Designing a nanobody against a RimI-like acetylase

How does a protein grip a surface that mixes acidic and basic side chains with exposed backbone and nonpolar patches? Every polar group it buries gives up water and needs a new partner. That is the problem posed by this site on the ribosomal protein S18 acetylase RimI-like enzyme from Paraburkholderia.

Target sequence: MADLESDAFVNRMLFTKTWELDLNAARRASRVSLAARLNSNGYPLPMNATANATANTPLLTIRTLNENDIGAFRALRVHAAADTPFAIVSTPEEEARSTAEDIIARVRETDQQAMFGAFNGETLIGIAGWRREQRVKWAHKSLIWGVFVDPAYRRAGIARRLIETAIERAKESGVEQVQLSVCTQNSRAQTLYLSLGFVIYGREMRALKIGDEYFDEDLMVLMLD

Starting nanobody: EVQLVESGGGLVQPGGSLRLSCAASGFSFSSRFIYWVRQAPGKGLEWVATINSNSKYIYYVDSVKGRFTISRDNAKKSLYLQMNSLRAEDTAVYYCARVKEYVYNVDGSVTPVYYRGQGTLVTVSS

Computed backbone of the complex, before any changes:
Amino acid sequence: MADLESDAFVNRMLFTKTWELDLNAARRASRVSLAARLNSNGYPLPMNATANATANTPLLTIRTLNENDIGAFRALRVHAAADTPFAIVSTPEEEARSTAEDIIARVRETDQQAMFGAFNGETLIGIAGWRREQRVKWAHKSLIWGVFVDPAYRRAGIARRLIETAIERAKESGVEQVQLSVCTQNSRAQTLYLSLGFVIYGREMRALKIGDEYFDEDLMVLMLD
Amino acid sequence: EVQLVESGGGLVQPGGSLRLSCAASGFSFSSRFIYWVRQAPGKGLEWVATINSNSKYIYYVDSVKGRFTISRDNAKKSLYLQMNSLRAEDTAVYYCARVKEYVYNVDGSVTPVYYRGQGTLVTVSS
């Protein structure tokens, strides 16, 4: 399950031999891209598209968050920080004291960012953020951050759908790549990202310190065609 | 307030051409996928074409490939559909659209919910 929040990648470490071995895999994975998984109508497809459910019964809605979602967003971020401390940079206390202004700055949809929410009815149960790099020389790049799904809802492929939506947003914007980081111990999230075409290009040693314990993160990229 | 206003529809003979236009306002047009969708008489909504912000990603439903061309002008906040070699089955109300949300159904299907305009009628008839 994807419980990850991506940091800004300004201090990433590069492992030259590892990247060189992965370059051909990255190029092949990008060509077998999200676009190839879209149906013939150009809409995103769910990765678990089985036809054995009751027709026309809504399971999940994915949309961008706005100022009416501030309280739900804060609550889910506090839950994420408490549930999986190594998957999110902030502490529950840091998230709990975020102001409405702080939250709106992070989630308000603009040309450069969006926060996607997965909703069961009116209840926010998952999130994934997308943010374009601001500097001119980086403007071809973007990142996914803040991925979390309420544990009670994790069996339905919700994280995959949120990430696919964020990748579509990246394609909308015209960026050429999408980056993220993921704890090396989070094998479920790594399997998910690999299956979506992300490849590892580096590792940040000791990316997080929680008490006396350190956690490494893999740096991953999806190259868009 | 999201607003999309379609124009350019009309009556045309089979094999003819039309160019549809859409004026957009109230959202960040220049950073979005924009869609043409259509609704034939008595039918549901059918996706036709999609174009991203810088025209790098362009997709068409199979039935219109090679005949229709989607394009955009971000400075004018305008979307276009050049329709050539028109056929009777292209008769529909055409809408310019932006996805508001995706509904994922229990059967695994995905239903987009659109912001769209009032539509412009295209009739292809002898």

All structures and binding changes here are computed, with nothing measured at the bench. Numbering runs sequentially along each chain and follows no antibody scheme. Each round makes one substitution in the current lead, initially the starting nanobody, whose binding loops are CDR1, CDR2 and CDR3.

Round 1. Problem: Is the predicted effect of P112→I, in CDR3, on affinity positive, negative or null? Solution: Positive, and the variant becomes the current lead. Proline rests against target Y43, whereas isoleucine only grazes target W19 and A26. The binder shifts, its framework W47 also leaving Y43 while its Y102 settles against target T165. Removing proline's ring may let the loop sit more favorably, but isoleucine's own contacts do not explain the gain.

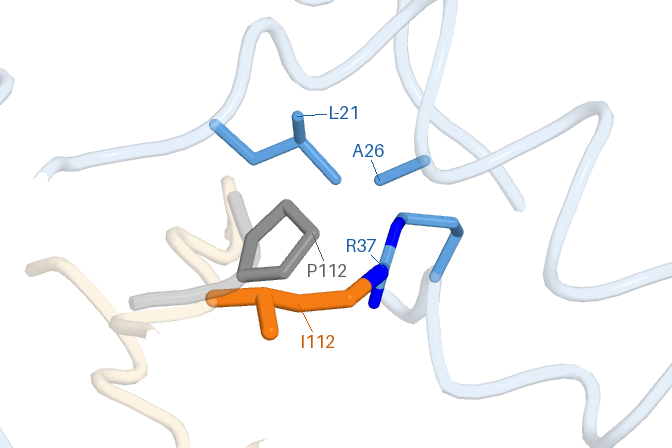
Binder P112→I near target L21, A26 and R37, with the old binder overlaid on the new pose, the old side chain gray, the new one orange and target residues blue. In every panel, a dashed line is a polar contact in that particular model; some don't hold up in repeat predictions, and the text doesn't count them.

Round 2. Problem: True or false: D107→G, in CDR3, boosts predicted affinity. Solution: False; it stays about level, so aspartate remains. Aspartate lies against target A55, while glycine makes a backbone-to-backbone hydrogen bond with that residue. One contact may simply compensate for the other.

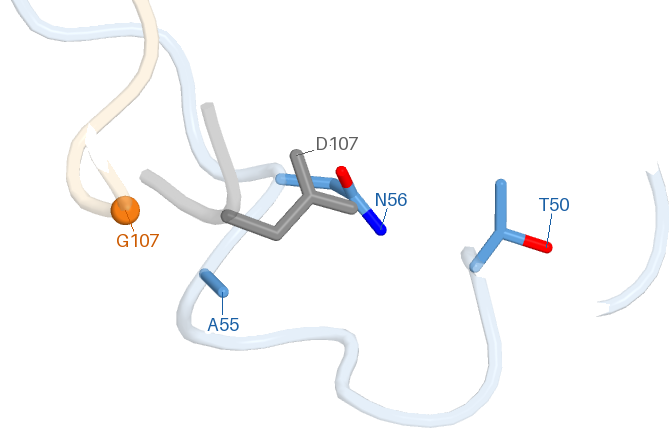
Binder D107→G with target T50, A55 and N56.

Round 3. Problem: Does S31→Y, in CDR1, damage modelled binding? Solution: It does, and serine stays. Serine hydrogen-bonds to target D111 and R169, and through its backbone to target S173. Tyrosine still touches D111 but makes none of these bonds. Binder S28 also loses its bond to the D111 backbone, although binder F33 and K56 gain bonds elsewhere. The ring probably cannot fit the close polar network that a small hydroxyl side chain supports.

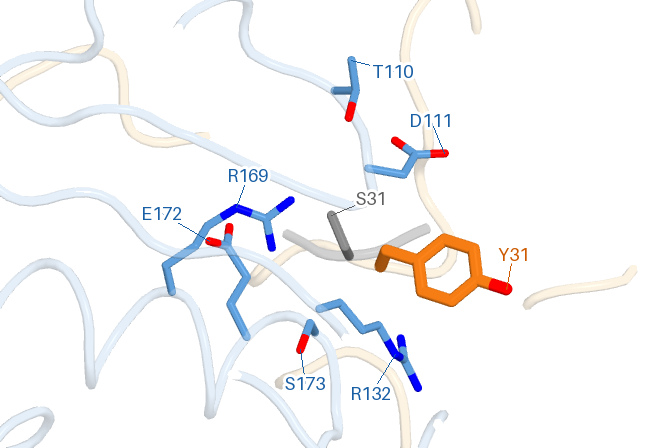
Binder S31→Y with target residues including D111, R169 and S173.

Round 4. Problem: What is the expected affinity change for Y57→R, in CDR2? Solution: An increase, and the substitution joins the current lead. Both side chains lie against target K171, but arginine adds a hydrogen bond to the backbone of target L224. Its reach and hydrogen-bond donors may outweigh two apparent costs: a positive charge beside K171, and the loss of the salt bridge between binder K56 and target D225.

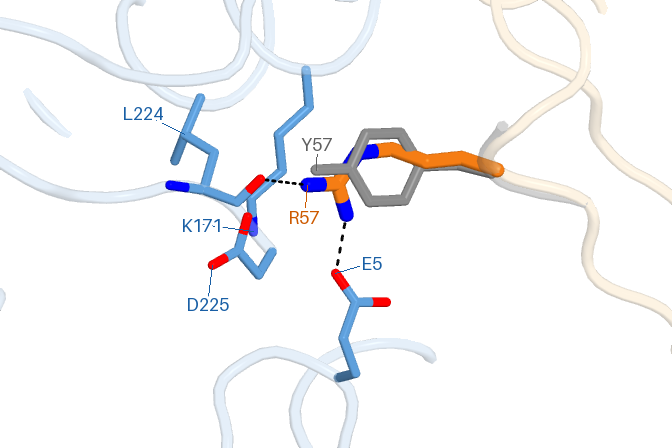
Binder Y57→R near target K171, L224 and D225, with the old binder overlaid on the new pose.

Round 5. Problem: Is the computed effect of S53→F, in CDR2, on affinity positive, negative or null? Solution: Strongly negative, so the current lead stands. Serine hydrogen-bonds to the backbone of target E172 and S173. Phenylalanine loses these bonds and leans on target G174, and the binder adopts a different pose. There is probably too little room for a ring where the two backbones meet.

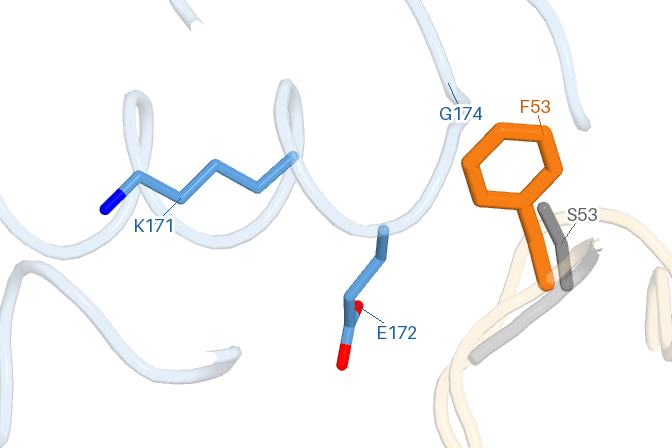
Binder S53→F near target K171, E172 and G174, with the old binder overlaid on the new pose.

Round 6. Problem: True or false: R32→Y, in CDR1, raises predicted affinity. Solution: False; it falls sharply, and arginine is retained. Arginine forms salt bridges with target E109 and E172, despite lying near the positive target R169. Tyrosine touches and hydrogen-bonds to E109 alone, and binder S31 loses bonds to target R169 and S173. A neutral ring apparently cannot replace a cation shared between two carboxylates.

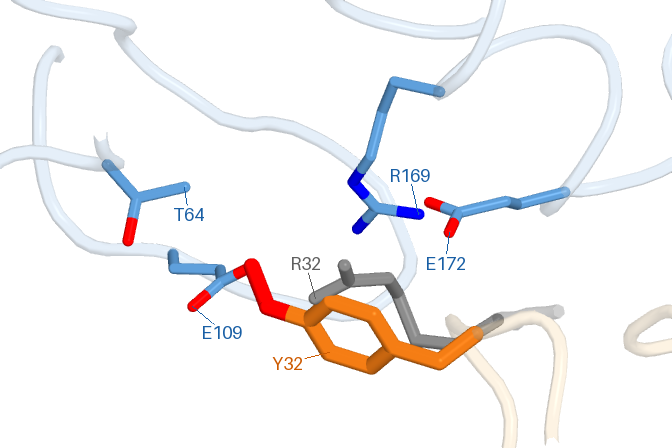
Binder R32→Y with target T64, E109, R169 and E172.

Round 7. Problem: Assess whether F33→Y, in CDR1, harms predicted binding. Solution: It doesn't; modelled binding is stable, and phenylalanine stays. Phenylalanine contacts target K171 and E172. Tyrosine loses the K171 contact, keeps E172 and bonds to it through its own backbone. The added hydroxyl seems to offer little.

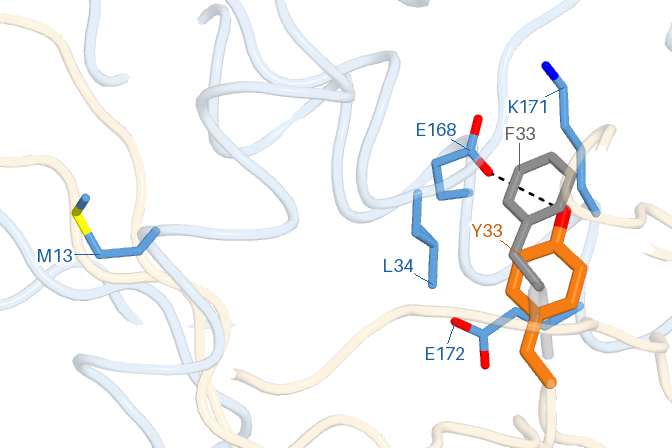
Binder F33→Y with target residues including E168, K171 and E172.

Round 8. Problem: What affinity change is expected for S53→G, in CDR2? Solution: An increase, and glycine is carried forward. It gives up serine's side-chain bonds to target E172 and S173 but preserves the backbone-to-backbone bond with E172. Binder S31 gains a backbone bond to target D111 and contact with S173, while the backbone of binder F33 bonds to E172. Together with the phenylalanine result, this suggests that less bulk here lets the neighboring loop settle against the target.

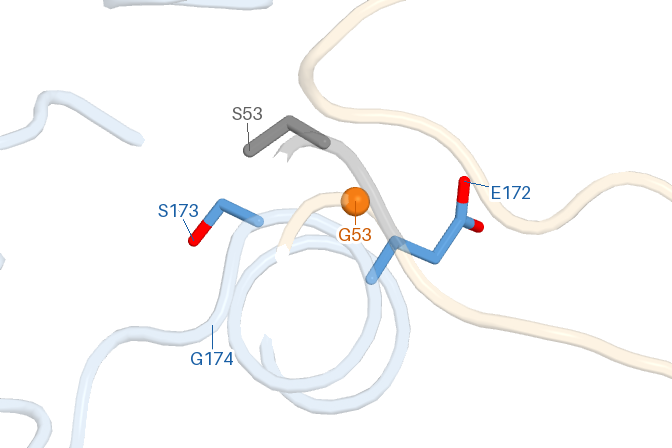
Binder S53→G with target E172, S173 and G174.

Round 9. Problem: Is the predicted effect of D107→N, in CDR3, on affinity positive, negative or null? Solution: Essentially null, leaving the current lead unchanged. Asparagine keeps aspartate's contact with target A55 and adds a hydrogen bond to its backbone. Since glycine is also tolerated, the negative charge appears dispensable.

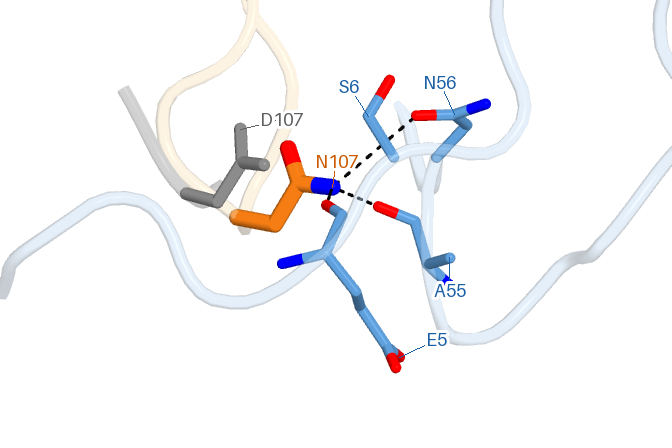
Binder D107→N near target residues including A55 and N56, with the old binder overlaid on the new pose.

Round 10. Problem: True or false: E101→P, in CDR3, improves computed affinity. Solution: False; it drops steeply, and glutamate stays. Glutamate lies across target strand residues T61 and R63, whereas proline meets target L21 instead. Contacts also rearrange in CDR1, where binder F33 leaves target E168. Proline restricts the backbone and lacks an amide hydrogen, so it may distort the adjoining stretch of CDR3 that pairs with the target strand.

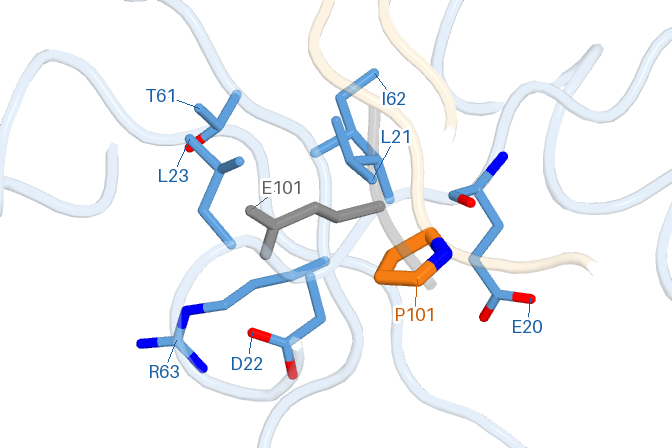
Binder E101→P with target residues including L21, T61 and R63.

Round 11. Problem: Does N105→L, in CDR3, weaken modelled binding? Solution: It doesn't; the prediction holds steady, and asparagine remains. Both residues touch target N56. Leucine also reaches target P58, and binder D107 gains a backbone bond with target A55. Extra contacts need not bring a net benefit.

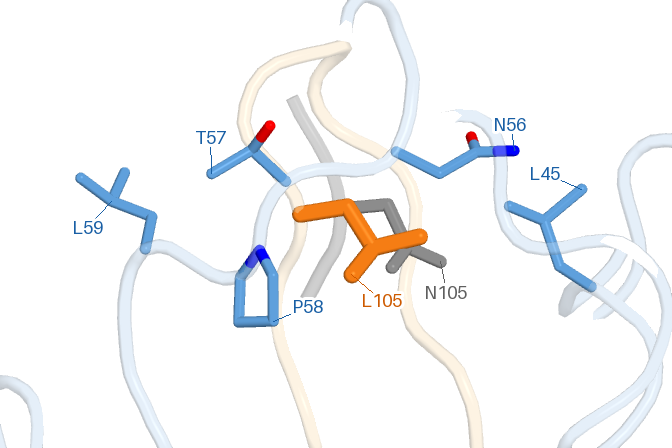
Binder N105→L near target N56, T57, P58 and L59, with the old binder overlaid on the new pose.

Round 12. Problem: What is the expected affinity change for Y115→H, in CDR3? Solution: None to speak of, so tyrosine stays. It has no lasting target contact, and histidine merely brushes target L21. The position is probably too peripheral for this exchange to matter.

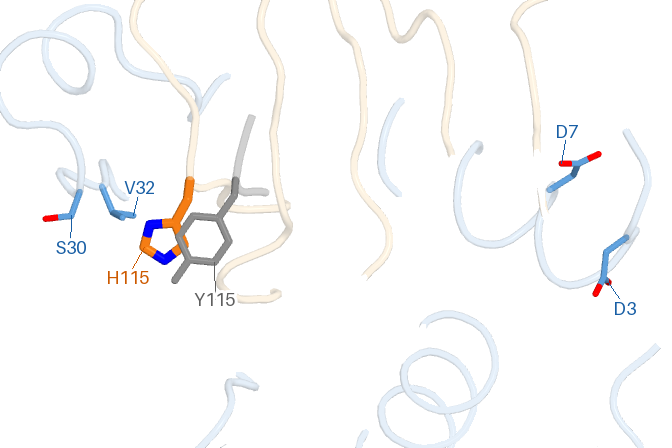
Binder Y115→H with target D3, D7, S30 and V32.

Round 13. Problem: Is the modelled effect of Y114→R, in CDR3, on affinity positive, negative or null? Solution: About null, and the current lead stands. Tyrosine has no consistent partner, while arginine hydrogen-bonds to the backbone of target M13 and rests on target W19. The cost of ordering a long, flexible side chain may cancel those gains.

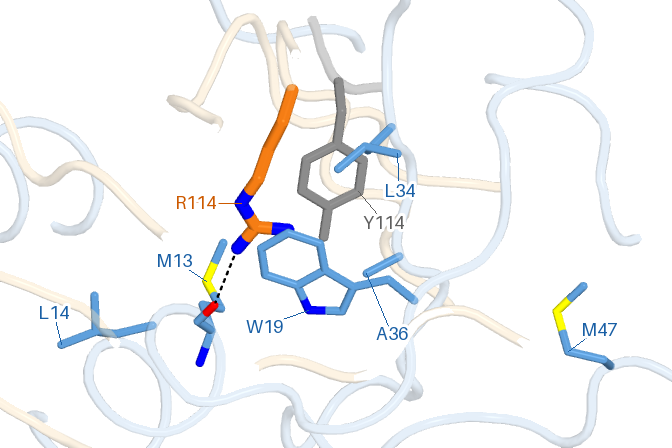
Binder Y114→R with target residues including M13 and W19.

Round 14. Problem: True or false: Y104→F, in CDR3, boosts predicted affinity. Solution: False; it stays roughly level, and tyrosine is kept. Either residue pairs its backbone with target L59 and L60 and nestles against target L60, I62 and R161. The ring and backbone therefore seem to do the work, with little help from the hydroxyl.

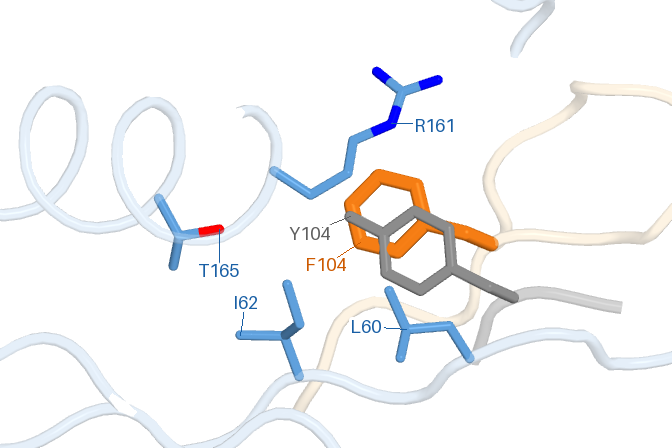
Binder Y104→F with target L60, I62, R161 and T165.

Round 15. Problem: Assess whether Y114→K, in CDR3, damages computed binding. Solution: It doesn't; predicted binding is stable, and the current lead is retained. Neither residue holds a persistent target contact. As with arginine, a positive charge here seems to make little difference.

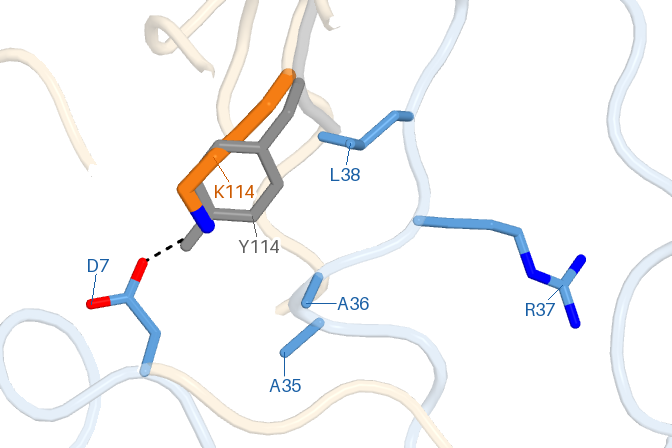
Binder Y114→K near target D7, A35, A36, R37 and L38, with the old binder overlaid on the new pose.

Round 16. Problem: What affinity change is expected for S30→N, in CDR1? Solution: Nothing appreciable, so serine remains. Both residues only skim target D111, although binder V106 picks up contact with target T54. Exchanging small polar groups at the rim probably leaves both largely in water.

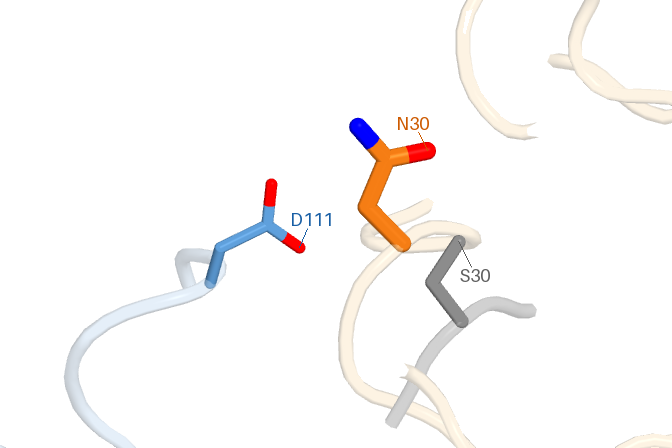
Binder S30→N with target D111.

Round 17. Problem: Is the predicted effect of S28→Q, in CDR1, on affinity positive, negative or null? Solution: Effectively null, and serine stays. Serine hydrogen-bonds to the backbone of target T110 and D111. The longer glutamine still touches both but bonds to the backbone of target E109, with the binder in a different pose. This target loop seems to offer alternative partners for a polar side chain.

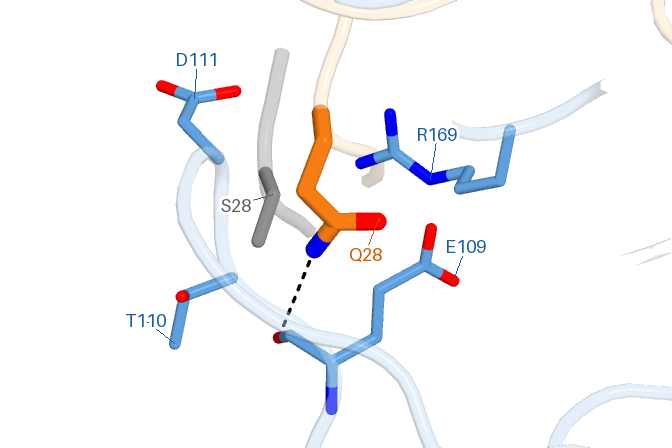
Binder S28→Q with target E109, T110, D111 and R169.

The best design overall is P112→I/Y57→R/S53→G, which has a confidently modelled interface and is predicted to bind far better than the starting nanobody.

Final sequence: EVQLVESGGGLVQPGGSLRLSCAASGFSFSSRFIYWVRQAPGKGLEWVATINGNSKRIYYVDSVKGRFTISRDNAKKSLYLQMNSLRAEDTAVYYCARVKEYVYNVDGSVTIVYYRGQGTLVTVSS

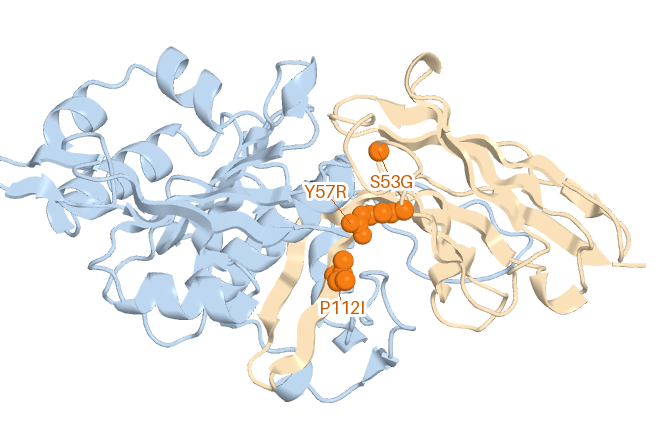
The final complex, with the target pale blue, the binder pale orange and the side chains changed by P112→I/Y57→R/S53→G as orange spheres.

What, then, does this target want? The predictions favor a binder that holds two regions. Around the target's charged helix and nearby loop, they favor a small hydrogen-bonding residue at binder position 31, arginine at 32 between target E109 and E172, and glycine at binder 53, where the backbones meet. Binder position 33 accepts phenylalanine or tyrosine, and arginine is preferred to tyrosine at 57.

Along target T57 to I62, the predictions favor backbone pairing by binder residues 102, 104 and 106, with an aromatic ring at 104 and glutamate retained at 101. Isoleucine is preferred to proline at binder 112, possibly through loop shape. The substitutions tried at binder 28, 30, 105, 107, 114 and 115 change little, even when they add contacts. The changes to avoid, according to the predictions, are bulky rings at 31 or 53, a neutral ring in place of the cation at 32, and proline at 101.